Side-chain replacements in a minibinder for an AraC effector-binding domain

The target is an AraC effector-binding domain-containing protein from Enterococcus.

Target sequence: MDFHIQKKPKFNLVGYQKTLDIIDHFEDYQGISAFWADLTEAKINQLLSETKEKAGGFYGVSDSNRQVAETFNYMISVSAQGEKEIAEELTSIQVVKTSWAVFTCQGAIANAVSTFDANKPNHLMQLKNQLTAPWIAESLEENQQLPRIEYYPIGDMMSDEYRCELWIPLKK

Starting binder sequence: SAAVFALYLMIYALIANAGNGAGGNLTQEHKDEVMQKVEDKLSAASKSVTEDDQKKIKDRADKVLDKLVNQ

The two are predicted to dock like this:
């Protein structure tokens, strides 16, 4: 499974956050997909009013919930300035400068977010299931104090050439 | 546009939710329900999405859900 290392400067995300369950050591993927599906045009337009990145994309952020066992916080978000006032219903997080292992999923997003076809080469849910937490490979170790991030760049998501990414934060 | 892209994400999240819930064995009745939800989202966003794009999205959703019904 191929990945590359990318050092990223500090960045800010703003979005809608929901606490979801961890089921048998895995994130509740049905809960995540329902959360995305329940968004409205009004909520999307509100997120877009917060974004600093004109040709960016959307971020799915999975962060540990230290207050409630067997749950995690999932945020549907956009890249933002981070130092401005935001609406009460939105959550803002700042991700510190760190290195990331970046995994690419390729394929039409309808297939990438489904569990029905194990023969699709780049299923994001299959990738997440294969990357147990903490992720460890050779000298690389996941920093569990930081969130995992799904990145959905703006593009033709019905194309077999569409690419989305999973970012795993690294110690160091 | 970013808004149209987000609409597509929401529609394909409906498909993913259907697939995850069905465990790989979707009934035709359930597919019809999901297609109605797809239609409702497209109708709500009709000012933002061309008629041609709506047809492409509906056709793609139908094909993907048919695979779930027939597998």
């Amino acid at each position: 499974m191929d990945f590359h290392i990318q050092k990223k400067p500090k960045f800010n995300l703003v979005g809608y956050q929901k606490t979801l369950d961890i089921i048998d050591h895995f994130e509740d993927y049905q809960g995540i997909s329902a959360f995305w599906a329940d968004l409205t045009e009004a909520k999307i337009n509100q997120l877009l009013s917060e974004t600093k990145e004109k040709a960016g994309g959307f971020y799915g952020v999975s962060d540990s919930n230290r207050q409630v066992a067997e749950t995690f916080n999932y945020m549907i978000s956009v890249s933002a300035q981070g130092e401005k006032e935001i609406a009460e219903e939105l959550t803002s997080i700042q991700v510190v400068k760190t290195s990331w292992a970046v995994f690419t999923c390729q394929g039409a997003i309808a297939n990438a977010v489904s569990t029905f076809d194990a023969n699709k080469p780049n299923h994001l849910m299959q990738l997440k299931n294969q990357l147990t937490a903490p992720w460890i490979a050779e000298s690389l170790e996941e920093n569990q104090q930081l969130p995992r991030i799904e990145y959905y760049p703006i593009g033709d998501m019905m194309s077999d050439e569409y690419r989305c990414e999973l970012w795993i934060p690294l110690k160091k | 546009s970013a808004a149209v892209f987000a609409l597509y994400l929401m529609i394909y999240a409906l498909i993913a939710n259907a697939g995850n819930g069905a465990g790989g064995n979707l009934t035709q009745e359930h597919k019809d329900e999901v297609m109605q939800k797809v239609e409702d989202k497209l109708s709500a966003a009709s000012k933002s999405v061309t008629e041609d794009d709506q047809k492409k999205i509906k056709d793609r959703a139908d094909k993907v859900l048919d695979k779930l019904v027939n597998q």

All structures and outcomes here come from computed predictions, not from measurements.

How does the binder variant L9F+K41H compare with the starting design?

Prediction: It is strongly disfavored by the calculation. Binder Leu9, in helix 1, originally rests against target Trp36, Tyr152 and Met157, while binder Lys41, in helix 2, hydrogen-bonds to the target backbone at Ala37 and Leu39. The variant cannot be placed reliably, so its contacts are unknown. Phenylalanine may crowd the hydrophobic site, or histidine may fall short of the backbone. The starting design remains the running best.

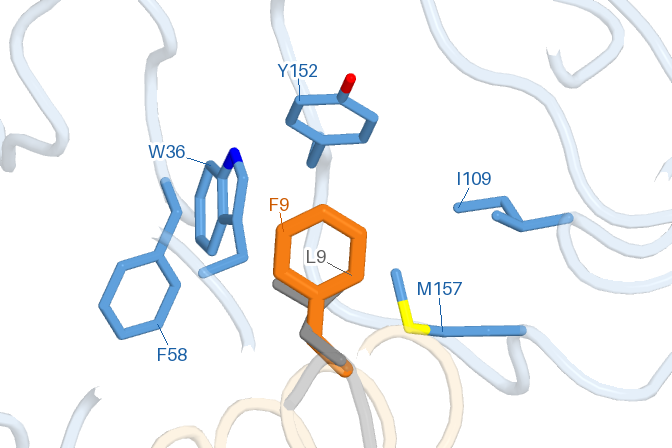
L9F beside target Trp36, Tyr152 and Met157, with the old side chain gray, the new one orange and target residues blue. Here and below, any dashes link polar atoms that lie close in one sampled model; the discussion ignores those that don't recur across predictions.

What does Y8I+L9V do to the starting design?

Prediction: The modelled interface deteriorates sharply. Binder Tyr8 and Leu9 both touch target Met157 beforehand, and afterward no dependable binding arrangement emerges. Valine has less reach than leucine, and both new residues branch near the backbone, which suits a helix less well. Either replacement could be responsible, and neither is kept.

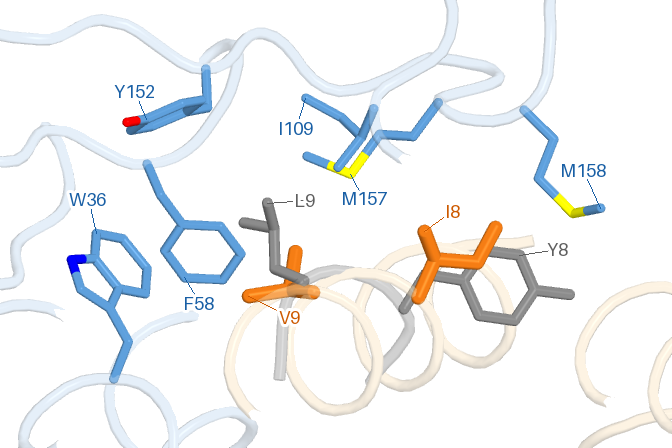
Y8I+L9V with target Trp36, Tyr152, Met157 and Met158.

How does N20E, farther along helix 1, fare?

Prediction: It brings a predicted gain and becomes the running best. Binder Asn20 hydrogen-bonds to target Thr115. Glutamate instead lies against target Tyr29 and Gln30, hydrogen-bonding to the Gln30 backbone and to Ser33, and binder Val64 picks up target Ser114. A carboxylate is a good hydrogen-bond acceptor and plausibly suits this polar stretch of target helix.

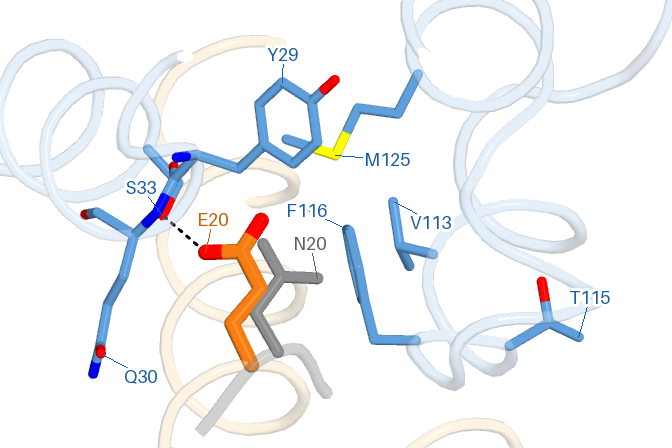
N20E with target Tyr29, Gln30, Ser33 and Thr115.

What follows from adding G19A+E20K+R60E+L68F?

Prediction: The combination is predicted to be damaging and is dropped. Binder Lys20 touches target Tyr29 and Phe116 but lacks glutamate's hydrogen bonds. Binder Ala19 newly reaches target Phe116. In helix 3, binder Phe68 adds target Val113 and Phe116 to leucine's contact with Ser114, and binder position 60 still meets target Ala110. The charge reversal at position 20 may outweigh the extra packing, although it is not tested alone.

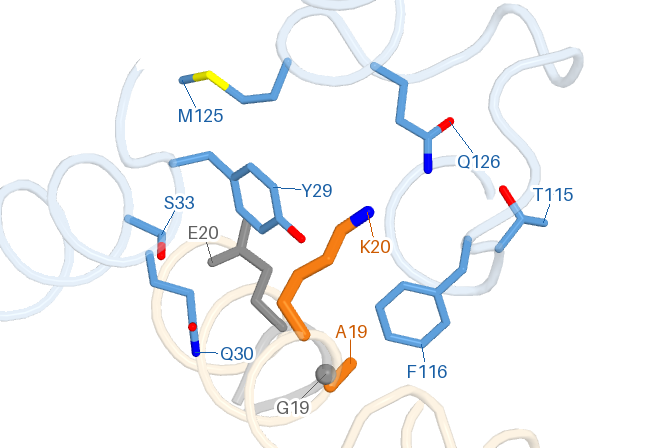
G19A+E20K with target Tyr29, Gln30, Ser33 and Phe116.

What is the effect of L9R by itself?

Prediction: A large predicted loss results, so leucine stays. Binder Arg9 retains target Trp36 and Met157 but loses Tyr152. Elsewhere, binder Tyr12 and Arg60 gain hydrogen bonds, while binder Asn17 loses its bond to target Ser33. This variant isolates position 9, and the likely cost is placing a charge among hydrophobic side chains that leucine fits well.

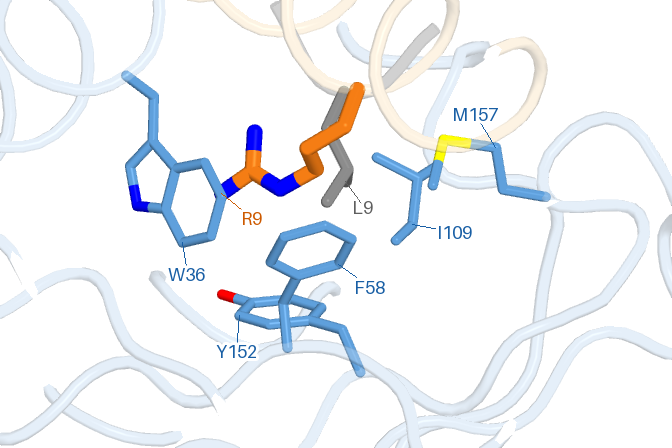
L9R with target Trp36, Phe58, Tyr152 and Met157.

How does the running best respond to Y8E+M10R in helix 1?

Prediction: The modelled interface improves, and both replacements are carried forward. Binder Arg10 preserves methionine's contacts with target Leu39 and Ile44, adding a hydrogen bond to the Leu39 backbone and a salt bridge to Glu41. Binder Glu8 touches target Met157, as tyrosine does. Arginine's nonpolar stem and charged tip appear to match this mixed surface, though the gain belongs to the pair.

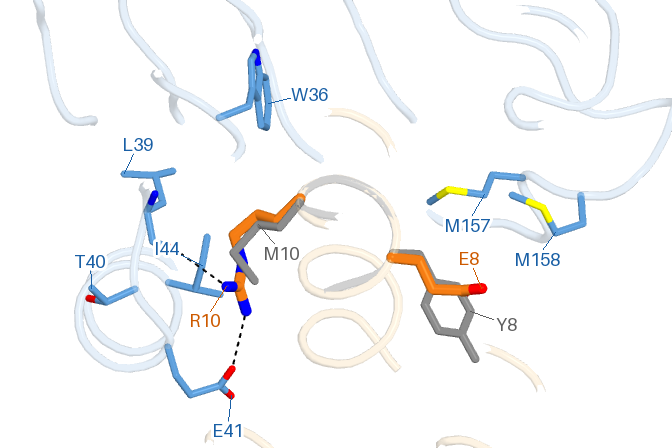
Y8E+M10R with target Leu39, Glu41, Ile44 and Met157.

Does N17Y+S43E change the outcome?

Prediction: It is predicted to be tolerated, without clear benefit, and is not adopted. Binder Asn17 hydrogen-bonds to target Ser33 and the Gln30 backbone. Tyrosine gives up Ser33, lies against target Gln30 and Ala34, and bonds to Gln30 through its own backbone, perhaps an even trade. Binder position 43, in helix 2, makes no lasting contact in either form.

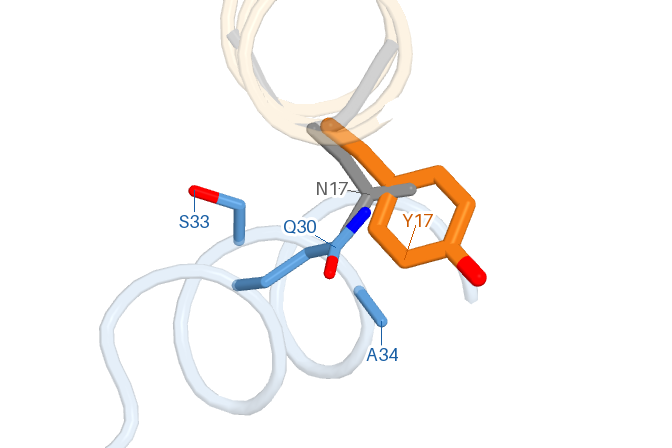
N17Y with target Gln30, Ser33 and Ala34.

Where does R10Q+A16G stand against the running best?

Prediction: The calculation disfavors it, and it is set aside. Binder Gln10 hydrogen-bonds to the target backbone at Trp36 and Leu39 but cannot form the salt bridge to Glu41. Binder Gly16 only grazes target Val113, which alanine contacts steadily, and binder Ala13 loses target Trp36 and Ala37. Both the missing charge and glycine's tendency to loosen a helix could contribute.

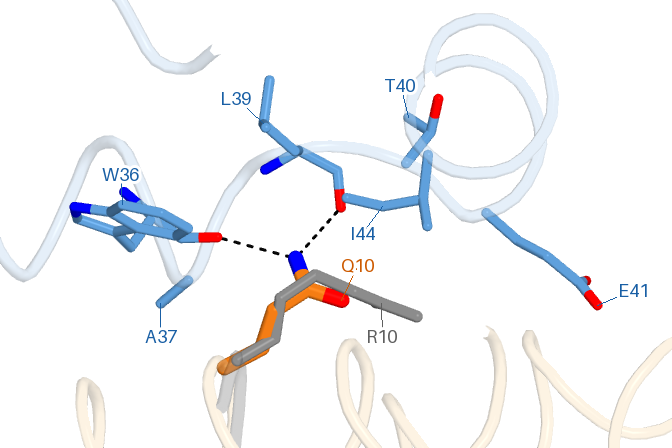
R10Q with target Trp36, Leu39, Glu41 and Ile44.

What happens when E20D shortens the acidic side chain?

Prediction: The modelled interface holds about level, and glutamate is retained. In the running best, binder Glu20 touches target Tyr29, Gln30 and Phe116 and hydrogen-bonds to Ser33. Aspartate keeps only Gln30. Those other contacts therefore seem dispensable, and the advantage over asparagine may owe more to negative charge than to a particular hydrogen bond.

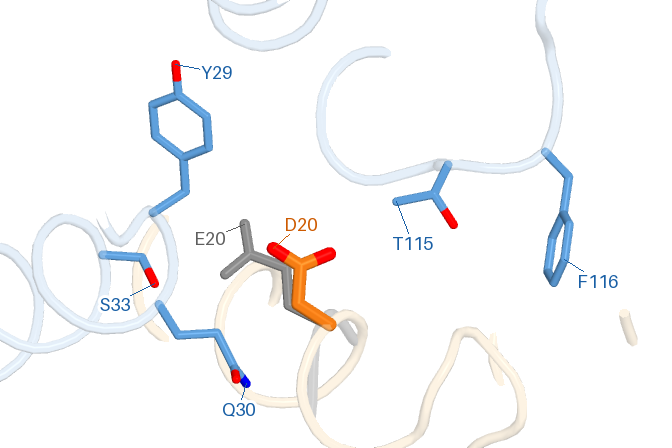
E20D with target Tyr29, Gln30, Ser33 and Phe116.

How does A2I+F5N+N17Y+G19Y, all within helix 1, compare?

Prediction: It is favored by the calculation and becomes the running best. Binder Ile2 extends alanine's contact with target Leu48 to Phe58 and Ile154. Binder Asn5 surrenders phenylalanine's broad packing, including target Phe58, Tyr152 and Ile154, but keeps Met157 and hydrogen-bonds to the Gly155 backbone. Binder Tyr17 again lies against target Gln30 and Ala34, while binder Tyr19 has no steady partner.

Elsewhere, binder Leu9 gains target Phe58, and binder Arg60 bonds to the target backbone at Met158. Isoleucine may cover some of the hydrophobic surface that phenylalanine vacates, but no single replacement can be credited.

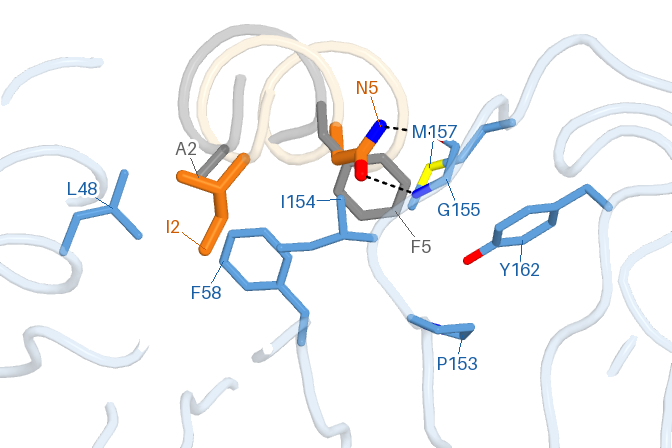
A2I+F5N with target Leu48, Phe58, Ile154, Gly155 and Met157.

What does the calculation make of A3Y+V64T?

Prediction: The pair is roughly neutral and is not kept. Binder Tyr3 reaches target Leu48, where alanine has no regular contact. Binder position 64, in helix 3, only brushes target Ala110 as either valine or threonine. Since binder Ile2 already meets target Leu48, further coverage may add little.

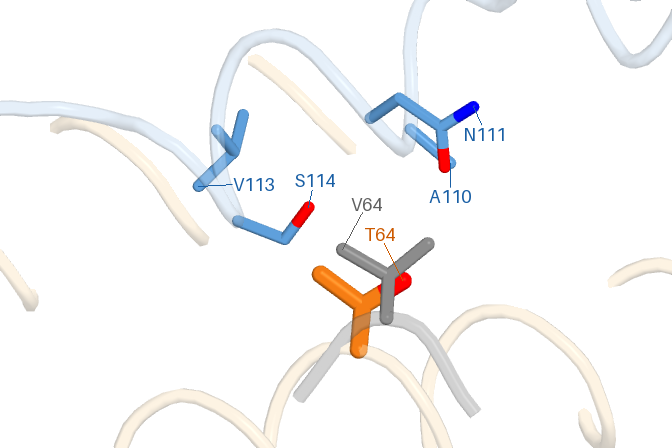
V64T with target Ala110, Asn111, Val113 and Ser114.

And how does A3Y+A13G fare?

Prediction: There is no clear predicted gain or loss, so the running best stands. Binder Tyr3 again meets target Leu48. Binder Ala13 nestles against target Ser33, Trp36 and Ala37, which glycine only skims. Losing the methyl group seems affordable, at least alongside A3Y.

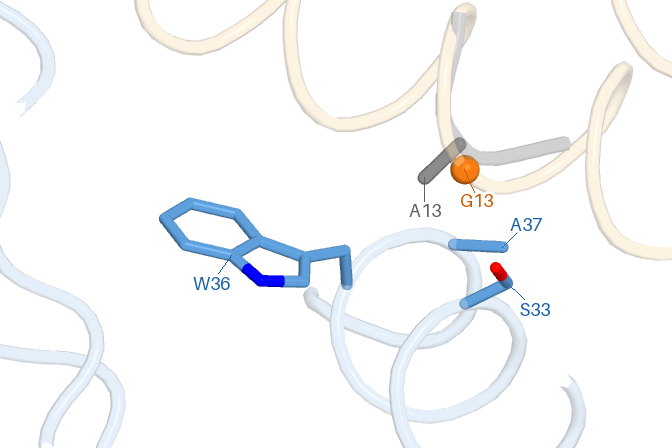
A13G with target Ser33, Trp36 and Ala37.

What comes of N5G+R10Q+A13Y+A45M?

Prediction: The modelled interface deteriorates greatly, and nothing is carried forward. Binder Gly5 loses the hydrogen bond to target Gly155, and binder Gln10 exchanges the salt bridge to target Glu41 for further backbone bonds. Binder Met45 touches target Glu41, as alanine does. Binder Tyr13 reaches target Ile32 and hydrogen-bonds to Tyr152, but loses Ala37. Its ring may be too bulky where the helices approach closely, although the losses at positions 5 and 10 could also explain the result.

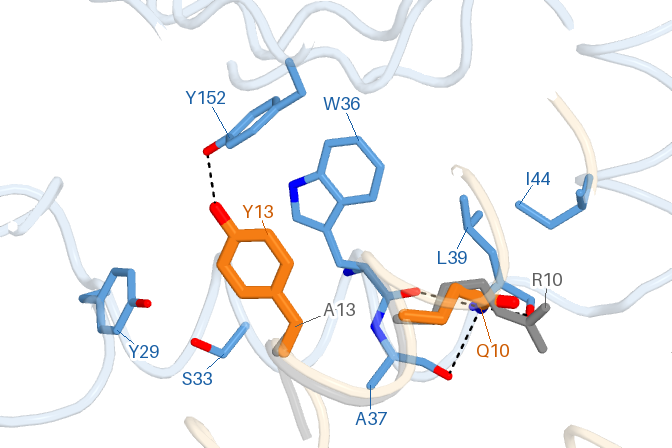
R10Q+A13Y with target Ser33, Trp36, Leu39 and Tyr152.

How does N5R+L7M+A13G+K41M compare with the running best?

Prediction: It is predicted to be severely damaging and is discarded. Binder Arg5 keeps the bond to target Gly155, binder Met7 loses leucine's faint contact with target Glu41, and binder Gly13 again makes only light contact. Binder Met41 cannot reproduce lysine's hydrogen bond to the target Ala37 backbone, and the salt bridge from binder Arg10 to target Glu41 also disappears. These polar losses are plausible causes, but their shares cannot be separated.

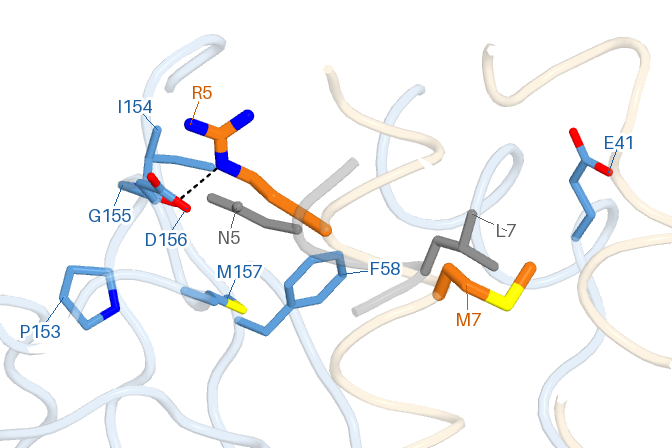
N5R+L7M with target Glu41, Ile154, Gly155 and Met157.

What happens when E8F+E20W exchanges acidic side chains for aromatic ones?

Prediction: The result is a predicted loss, and both glutamates stay. Binder Phe8 touches target Met158 as well as Met157, and binder Trp20 touches target Tyr29 as well as Gln30. Binder Tyr17, however, loses its backbone hydrogen bond to target Gln30. The outcome fits a preference for an acid at position 20, though position 8 may matter too.

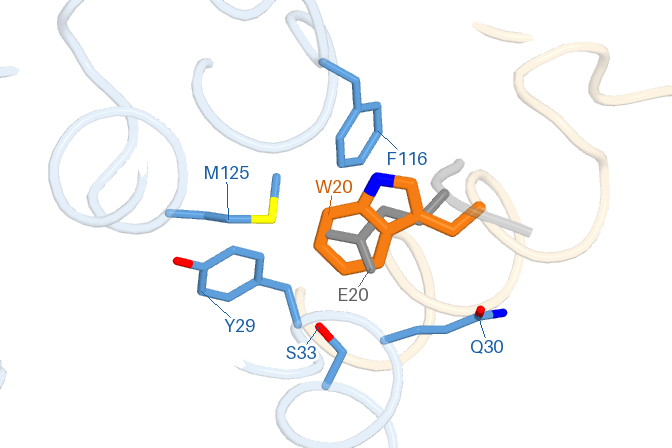
E20W with target Tyr29, Gln30, Ser33 and Phe116.

What is the effect of A3Y+N25K?

Prediction: The calculation is essentially indifferent, and the running best is unchanged. Binder Tyr3 meets target Leu48 once more, while binder position 25, in a loop, has no stable contact before or after. The backbone bond from binder Tyr17 to target Gln30 is lost here too, suggesting that it is not essential.

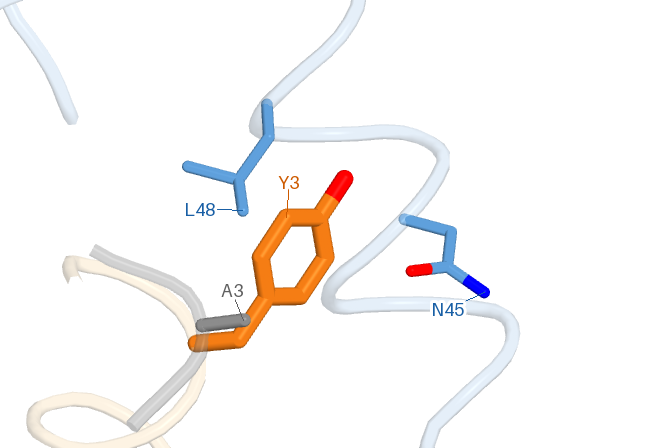
A3Y with target Asn45 and Leu48.

How does the running best respond to A13E+A45G?

Prediction: The pair is heavily disfavored by the calculation and is not kept. Binder Glu13 hydrogen-bonds to target Ser33 and still touches Trp36, but loses Ala37. Binder Gly45 retains only a trace of alanine's contact with target Glu41. A larger, charged residue may fit poorly beside the tryptophan, and glycine may also destabilize helix 2.

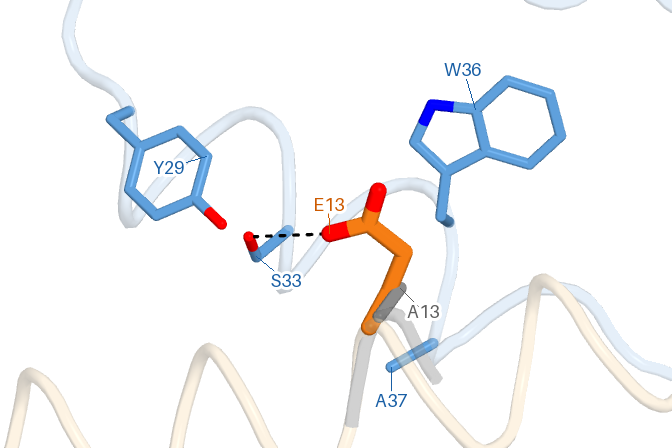
A13E with target Tyr29, Ser33, Trp36 and Ala37.

The best design overall carries A2I+F5N+Y8E+M10R+N17Y+G19Y+N20E. It shows a large predicted gain over the start, and its interface is modelled with confidence.

Final binder sequence: SIAVNALELRIYALIAYAYEGAGGNLTQEHKDEVMQKVEDKLSAASKSVTEDDQKKIKDRADKVLDKLVNQ

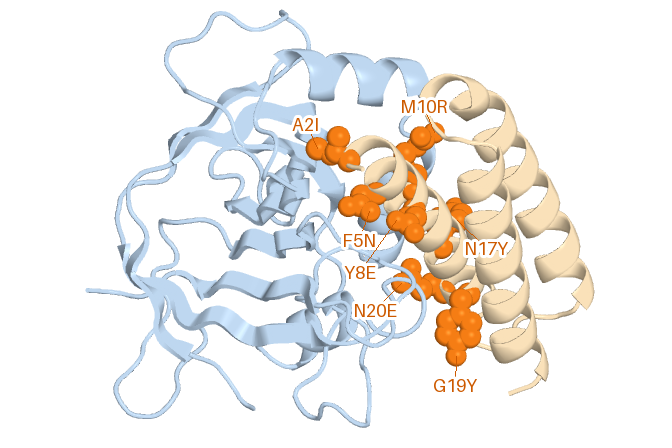
The final complex, with the target pale blue, the binder pale orange and side chains that differ from the start as orange spheres.

Against this target, the predictions favor an interface carried mainly by binder helix 1. They favor leucine at position 9, against target Trp36, Phe58, Ile109, Tyr152 and Met157, and a small residue at position 13, against target Ser33, Trp36 and Ala37. Arginine at position 10 pairs with target Glu41, and an acid at position 20 suits the area around target Gln30. Binder Ile2, on target Leu48, Phe58 and Ile154, and binder Asn5, bonded to target Gly155, are favored as part of a group. Support comes from binder Tyr12 on target Ile109 and Ala110, and from binder Lys41 and Arg60, which bond to the target backbone.

The predictions argue most directly against arginine at position 9. On evidence from combined replacements, they also disfavor phenylalanine or valine there, bulky or charged residues at 13, lysine or tryptophan at 20, and loss of the salt bridge to target Glu41. Extra contact at the edge of the interface, as with binder Tyr3, does not by itself assure a predicted gain.